How do you grip a surface where greasy side chains lie among charged ones, and where a glycine-rich stretch offers little but backbone? A binder has to cover the nonpolar parts without leaving polar groups short of partners. That is the problem posed by this site on a translation elongation factor EFTu-like domain-containing protein from Actinomycetes.

Here is the target: MGIFSRRPAARDAAGTDGPAGPFRFTVERVFAVPARGVVFTGTVTSGTVRVGQSAQLRLADGPRTVTVEAIDVRRRKRTGAAAGEEAGLYLAGFPAAEIPRVLGHGGAVQDDSALRGTEIVAEP

And here is our starting minibinder, 75 residues long: SEEEEDEKIFKEALEIIKKEAKGKSPEETLKILEKNLPLSPKLRKFFKELLKQYGPNYWEKEEKEIKEIFSWFIQ

Structure prediction before any mutation:
Amino acid sequence: MGIFSRRPAARDAAGTDGPAGPFRFTVERVFAVPARGVVFTGTVTSGTVRVGQSAQLRLADGPRTVTVEAIDVRRRKRTGAAAGEEAGLYLAGFPAAEIPRVLGHGGAVQDDSALRGTEIVAEP
Amino acid sequence: SEEEEDEKIFKEALEIIKKEAKGKSPEETLKILEKNLPLSPKLRKFFKELLKQYGPNYWEKEEKEIKEIFSWFIQ
Repeated sequence: MGIFSRRPAARDAAGTDGPAGPFRFTVERVFAVPARGVVFTGTVTSGTVRVGQSAQLRLADGPRTVTVEAIDVRRRKRTGAAAGEEAGLYLAGFPAAEIPRVLGHGGAVQDDSALRGTEIVAEP
Repeated sequence: SEEEEDEKIFKEALEIIKKEAKGKSPEETLKILEKNLPLSPKLRKFFKELLKQYGPNYWEKEEKEIKEIFSWFIQ
């Protein structure tokens, strides 16, 4: 590369460029979405999460390695989400069968109460 | 828009399920929906999997959650 173009700070503003870095995400709800997979909805509390990033899902029985397969923000597919954004993260490594089930009216239903408040953090 | 049409079809499907699907299997319920609504392949797959997950007999008590799930589906 014989010519270096200066990258203004604006290319870093969305947090969608550059190498994967640290992030924290607090889970509010977990849904098994038919035909799409399991979405972890919540808020990015620090850093920027990116599609393809490895992360730890910090469960009560220990951390689980997951991969961020997709991110939805405000009805749009995104490659990343920055601190302060509400997002849905689709993760590889946590199948729908692992969402706890309890008896509801007339049958077993998924119950995400034990998953609420879970932190998802970047792999070190 | 396609999202508005999908929302209308979803609402109509919930009403059909509540009125006509009691005591029926997920497969029977899907056939009722297909007979009464213009399900795109996308919506057909959604309902096929949703009916297995919740069963048609529980929809009155789980409707709020099912609507939330649909909102993520159409994004």

Every structure and every effect of a sequence change is computed, not measured. Each round makes replacements in the best binder so far, which I call the template. Residues are the binder's unless I assign them to the target.

We begin with Y58->E, in helix 4, where the tyrosine rests against target H105 and G106. The modeled complex suggests tighter binding, and this becomes the template. The glutamate lies against target G104, H105 and V109 and hydrogen-bonds to the target backbone at H105 and G106. A carboxylate probably suits the exposed amides there.

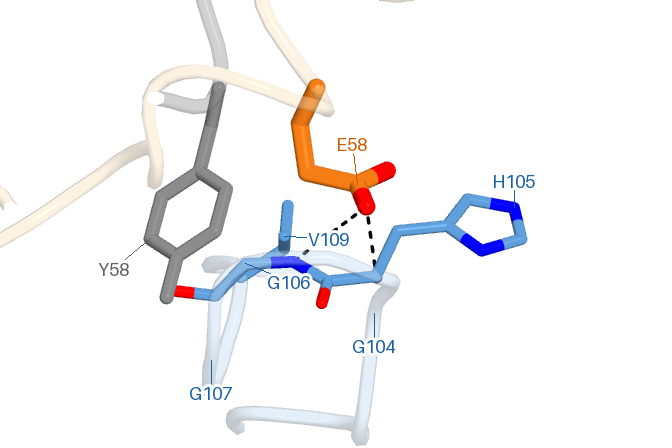
Y58->E beside target G104 to G107 and V109, with the old side chain gray, the new one orange and target residues blue. Each close-up shows one of several predicted models, with close polar atoms joined by dashes; the description keeps to bonds found in a majority of the models.

Next, E65->S removes a helix 4 salt bridge to target R29. Predicted affinity is about the same, and we keep the template. Serine only grazes target R29 and F31, so the bridge seems dispensable here, as exposed ion pairs often are.

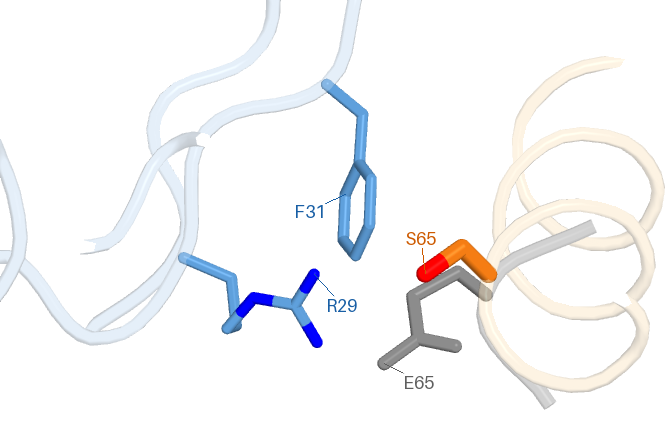
E65->S with target R29 and F31.

L50->A/Y54->Q changes a helix 3 leucine that brushes target P34 and a loop tyrosine lying on target V109. The prediction is reduced binding. Both new residues keep those partners, but Q53 stops leaning on target Q110, and N57 leaves target H105. The larger originals may brace their neighbors, though we cannot separate their roles.

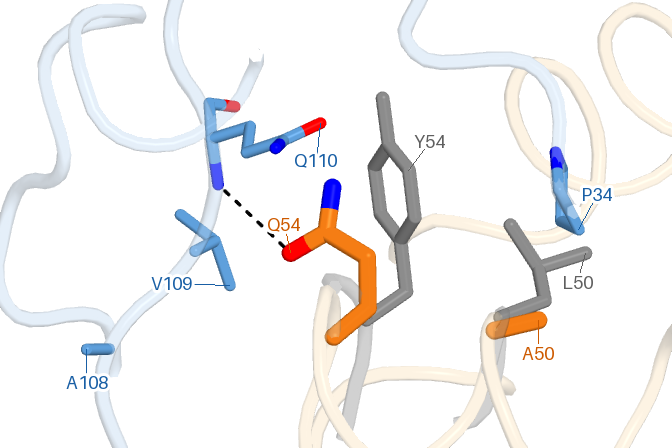
L50->A/Y54->Q with target P34, A108, V109 and Q110.

L50->H/E65->R revisits the leucine near target P34 and the glutamate paired with target R29. Modeling suggests much looser binding. No reliable bound arrangement emerges. Arginine facing arginine could be repulsive, but the histidine may contribute too.

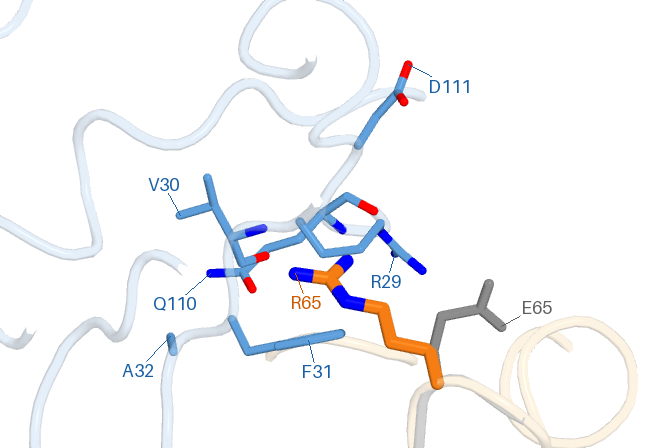
E65->R, overlaid on the earlier pose, near target R29, F31, Q110 and D111.

With E58->F, we replace the glutamate bonded to the backbone of target H105 and G106. Computed affinity is far lower. Phenylalanine finds no lasting partner, and Q53 loses its hold on target A32 and Q110. The likely trouble is that this ring cannot take over the carboxylate's hydrogen bonds.

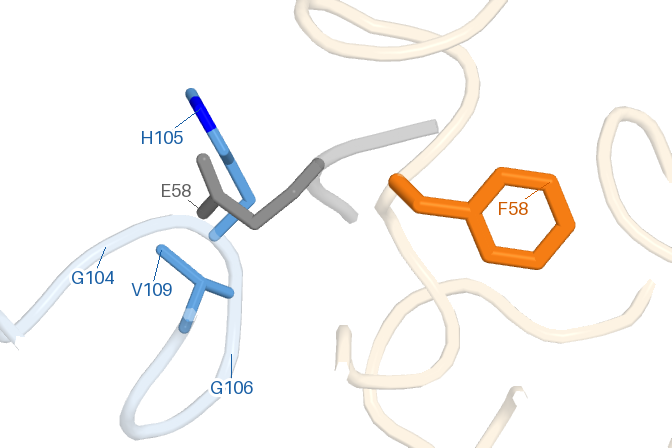
E58->F with target G104, H105, G106 and V109.

Now take E68->R, at a helix 4 glutamate lying against target F31. The prediction is sharply reduced binding. Arginine still reaches that ring, but brings its positive charge near target R29, so repulsion is a plausible cause.

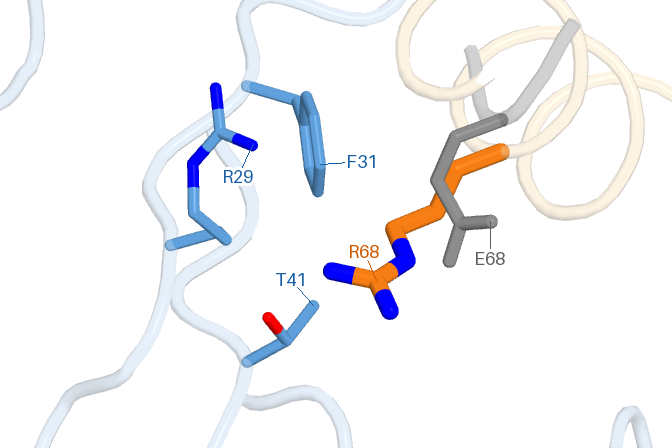
E68->R with target R29, F31 and T41.

E58->K reverses the charge facing the backbone of target H105 and G106. The modeled complex points to looser binding. Lysine settles on nothing, and N57 slips off target H105. Flexibility and polarity apparently aren't enough, since charged lysine cannot accept hydrogen bonds as glutamate does.

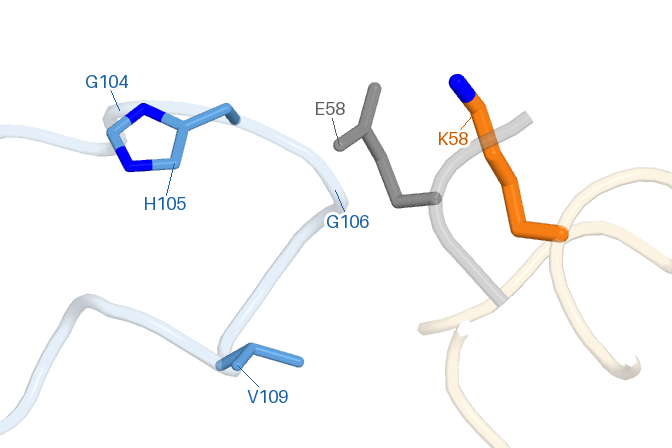
E58->K with target G104, H105, G106 and V109.

F46->H/W72->Q changes two aromatics. F46, in helix 3, sits on target P34. W72, in helix 4, covers target V33, V39, T41, D72 and G88, while its backbone bonds to target R36. Afterward, expected affinity is far lower. The binder cannot be placed with confidence. Lost nonpolar packing is a reasonable guess, at either position or both.

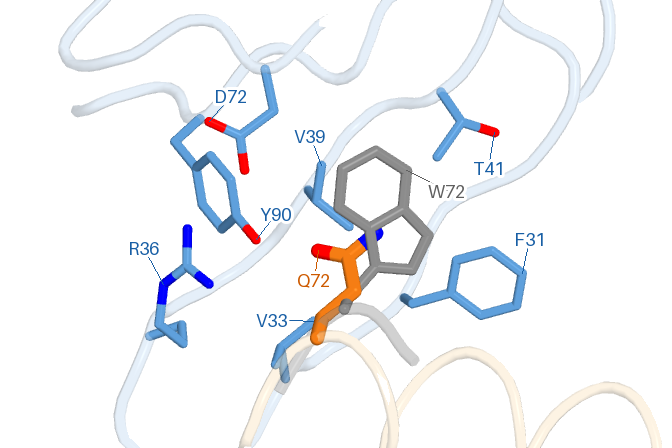
W72->Q, overlaid on the earlier pose, among target F31, V33, R36, V39, T41, D72 and Y90.

Our template still carries only Y58->E when we try E49->D/E62->R. E49, in helix 3, contacts target P34, while E62, in helix 4, has no regular partner. The prediction is enhanced binding, and both replacements go forward. Aspartate stays on the proline, and arginine just reaches target V102, V109 and Q110. These light contacts don't explain the gain, and neither replacement can claim it alone.

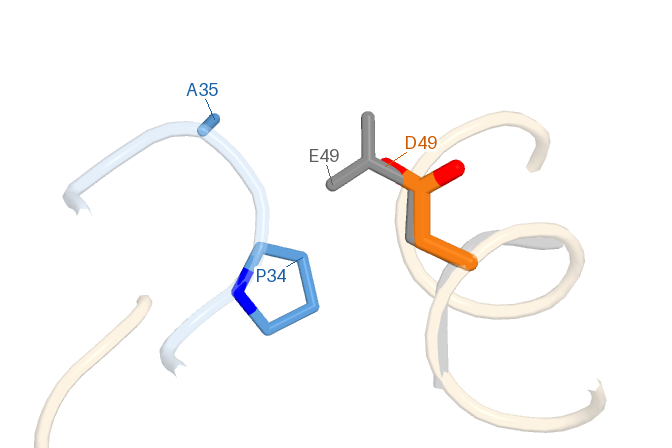
E49->D with target P34 and A35.

F46->W enlarges the ring resting on target P34. Modeling suggests much looser binding. Tryptophan still meets the proline, and L50 now presses on it too, so the contacts leave the loss unexplained. Perhaps the extra bulk disturbs how the helices sit.

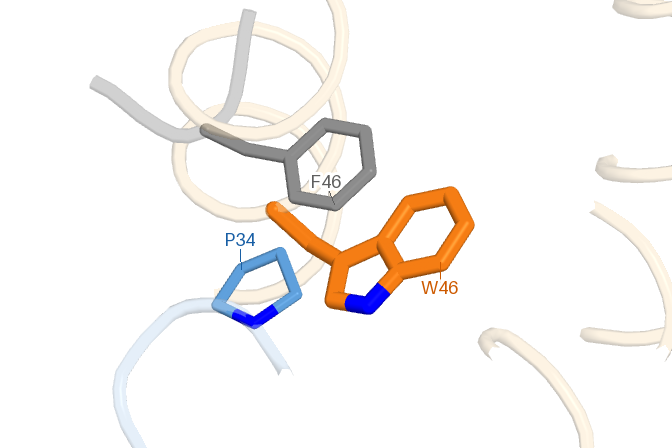
F46->W with target P34.

E65->I puts a branched hydrocarbon in place of the salt bridge to target R29. Predicted affinity is far lower. Isoleucine lies against target F31 instead. Since serine is tolerated in the earlier template, the missing bridge alone is an unlikely explanation. A bulky nonpolar group may simply fit poorly beside the arginine.

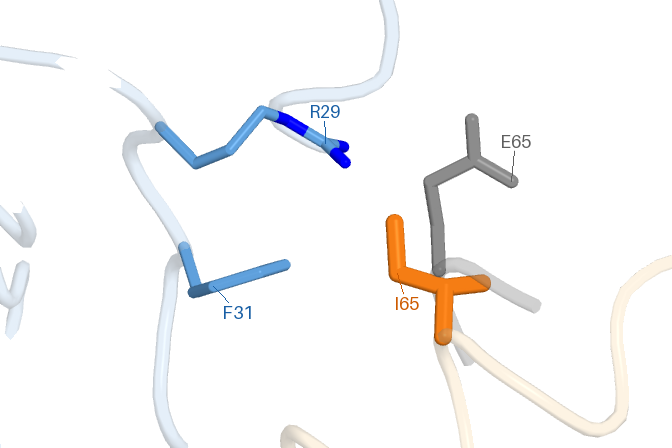
E65->I with target R29 and F31.

Consider F10->M/W72->F. F10, in helix 1, has no consistent target contact, while W72 covers the patch around target V33 and V39. The prediction is essentially unchanged binding, so the template stays. F72 meets target F31, V33, V39, T41 and D72, and Q75 gains a hydrogen bond to that aspartate. A smaller aromatic seems adequate, at least alongside M10.

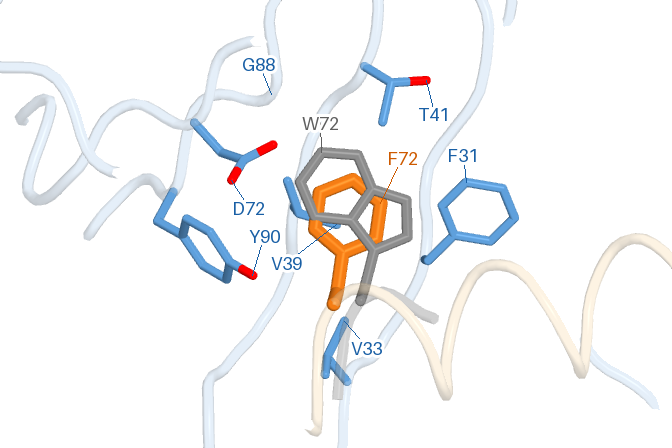
W72->F among target F31, V33, V39, T41, D72, G88 and Y90.

F73->A trims a helix 4 residue whose backbone hydrogen-bonds to target R36. The modeled complex suggests looser binding. Alanine only skims target V33 and R36, and the backbone bonds from both position 73 and Q75 to that arginine disappear. Alanine has the same backbone atoms, so the ring probably helps position this end of the helix.

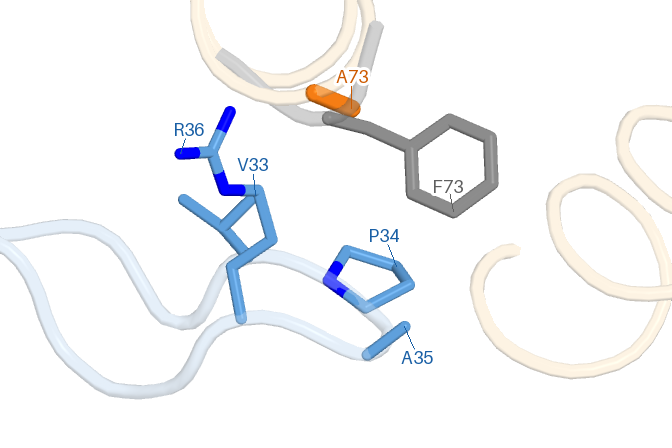
F73->A with target V33, P34, A35 and R36.

E68->M/I69->A alters neighbors in helix 4 that both lean on target F31. Computed affinity falls steeply. There is no dependable pose to inspect. Shrinking the isoleucine may uncover the target's ring, and losing the acid may weaken attraction to target R29, but this round cannot tell those apart.

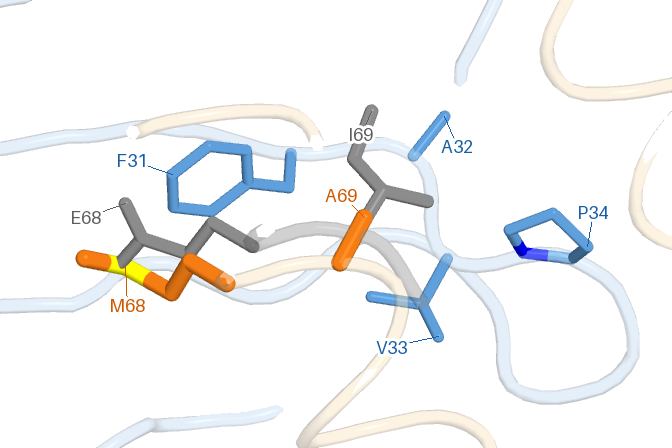
E68->M/I69->A with target F31, A32, V33 and P34.

G55->P changes a loop glycine that has no stable contact with the target. The prediction is enhanced binding, and proline joins the template. Its ring nestles against target G106, G107, A108 and V109. It probably supplies a compact surface that these small residues can approach closely, and it may also stiffen the binder's loop.

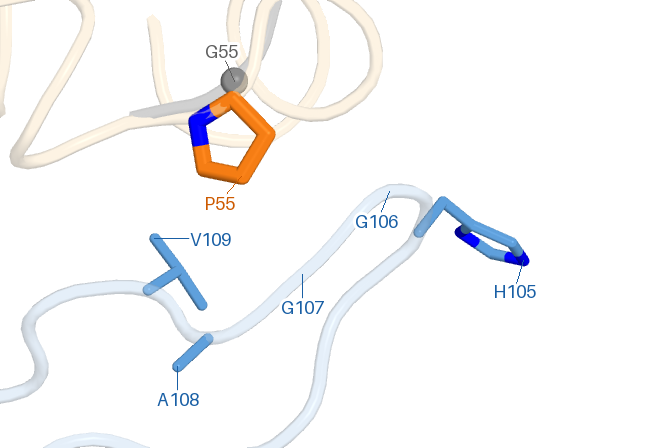
G55->P with target H105 through V109.

P55->W exchanges that proline, lying along target G106 to V109, for a large aromatic. Modeling suggests much looser binding, so proline stays. Tryptophan makes no lasting contact, Q53 loses its bond to the backbone of target A32, and E58 leaves target G104. Shape and loop geometry seem to count for more here than nonpolar area.

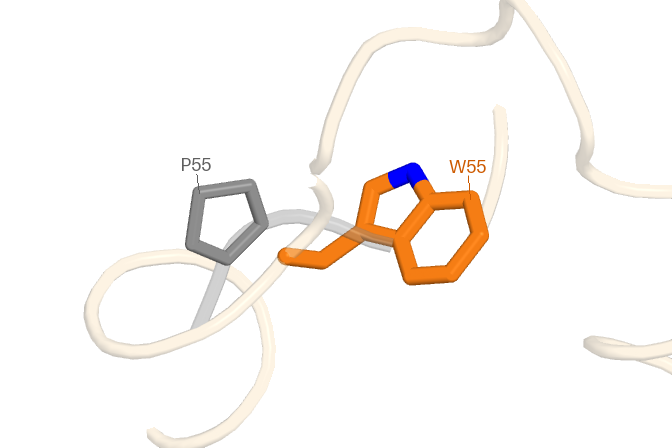
P55->W, with the old binder overlaid on the new pose and no target residue close enough to draw.

The best design overall therefore carries E49->D/G55->P/Y58->E/E62->R. It is predicted to bind far better than the start, with a confidently modeled interface.

Here is its sequence: SEEEEDEKIFKEALEIIKKEAKGKSPEETLKILEKNLPLSPKLRKFFKDLLKQYPPNEWEKREKEIKEIFSWFIQ

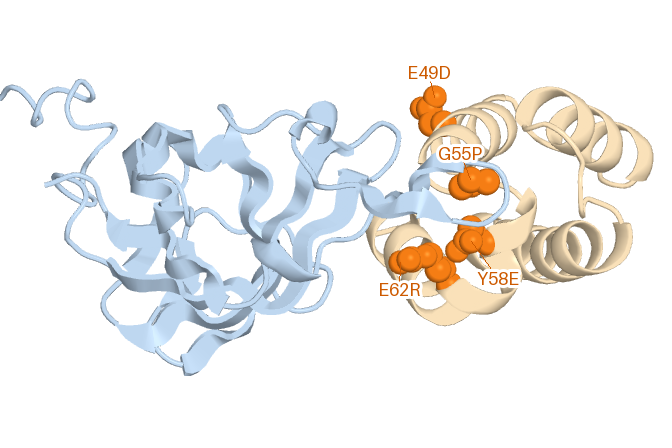
The whole final complex, with the target pale blue, the binder pale orange and side chains that differ from the start as orange spheres.

So what does this target want? Along its stretch from G104 to V109, the predictions favor a compact proline at binder position 55 and a glutamate at 58 to accept backbone hydrogen bonding, with Y54 and L50 retained nearby. They also favor D49 and R62 as a pair. In the final model, D49 rests on target P34, while R62 bonds to the backbone of target Q110 and forms a salt bridge with target D111, interactions not seen when it first enters.

On the nonpolar part of the site, the predictions favor phenylalanine at 46 against target P34, E68 and I69 together against target F31, and tryptophan or apparently phenylalanine at 72 over target V33 and V39. F73 seems to support the backbone bonds to target R36. Position 65 accepts glutamate or a small polar serine.

They argue against positive charge near target R29, isoleucine at 65, tryptophan at 46 or 55, phenylalanine or lysine at 58, and making 46 and 72 polar together. At this site, the favored side chain matches the local shape and polarity, and extra bulk is no substitute for that fit.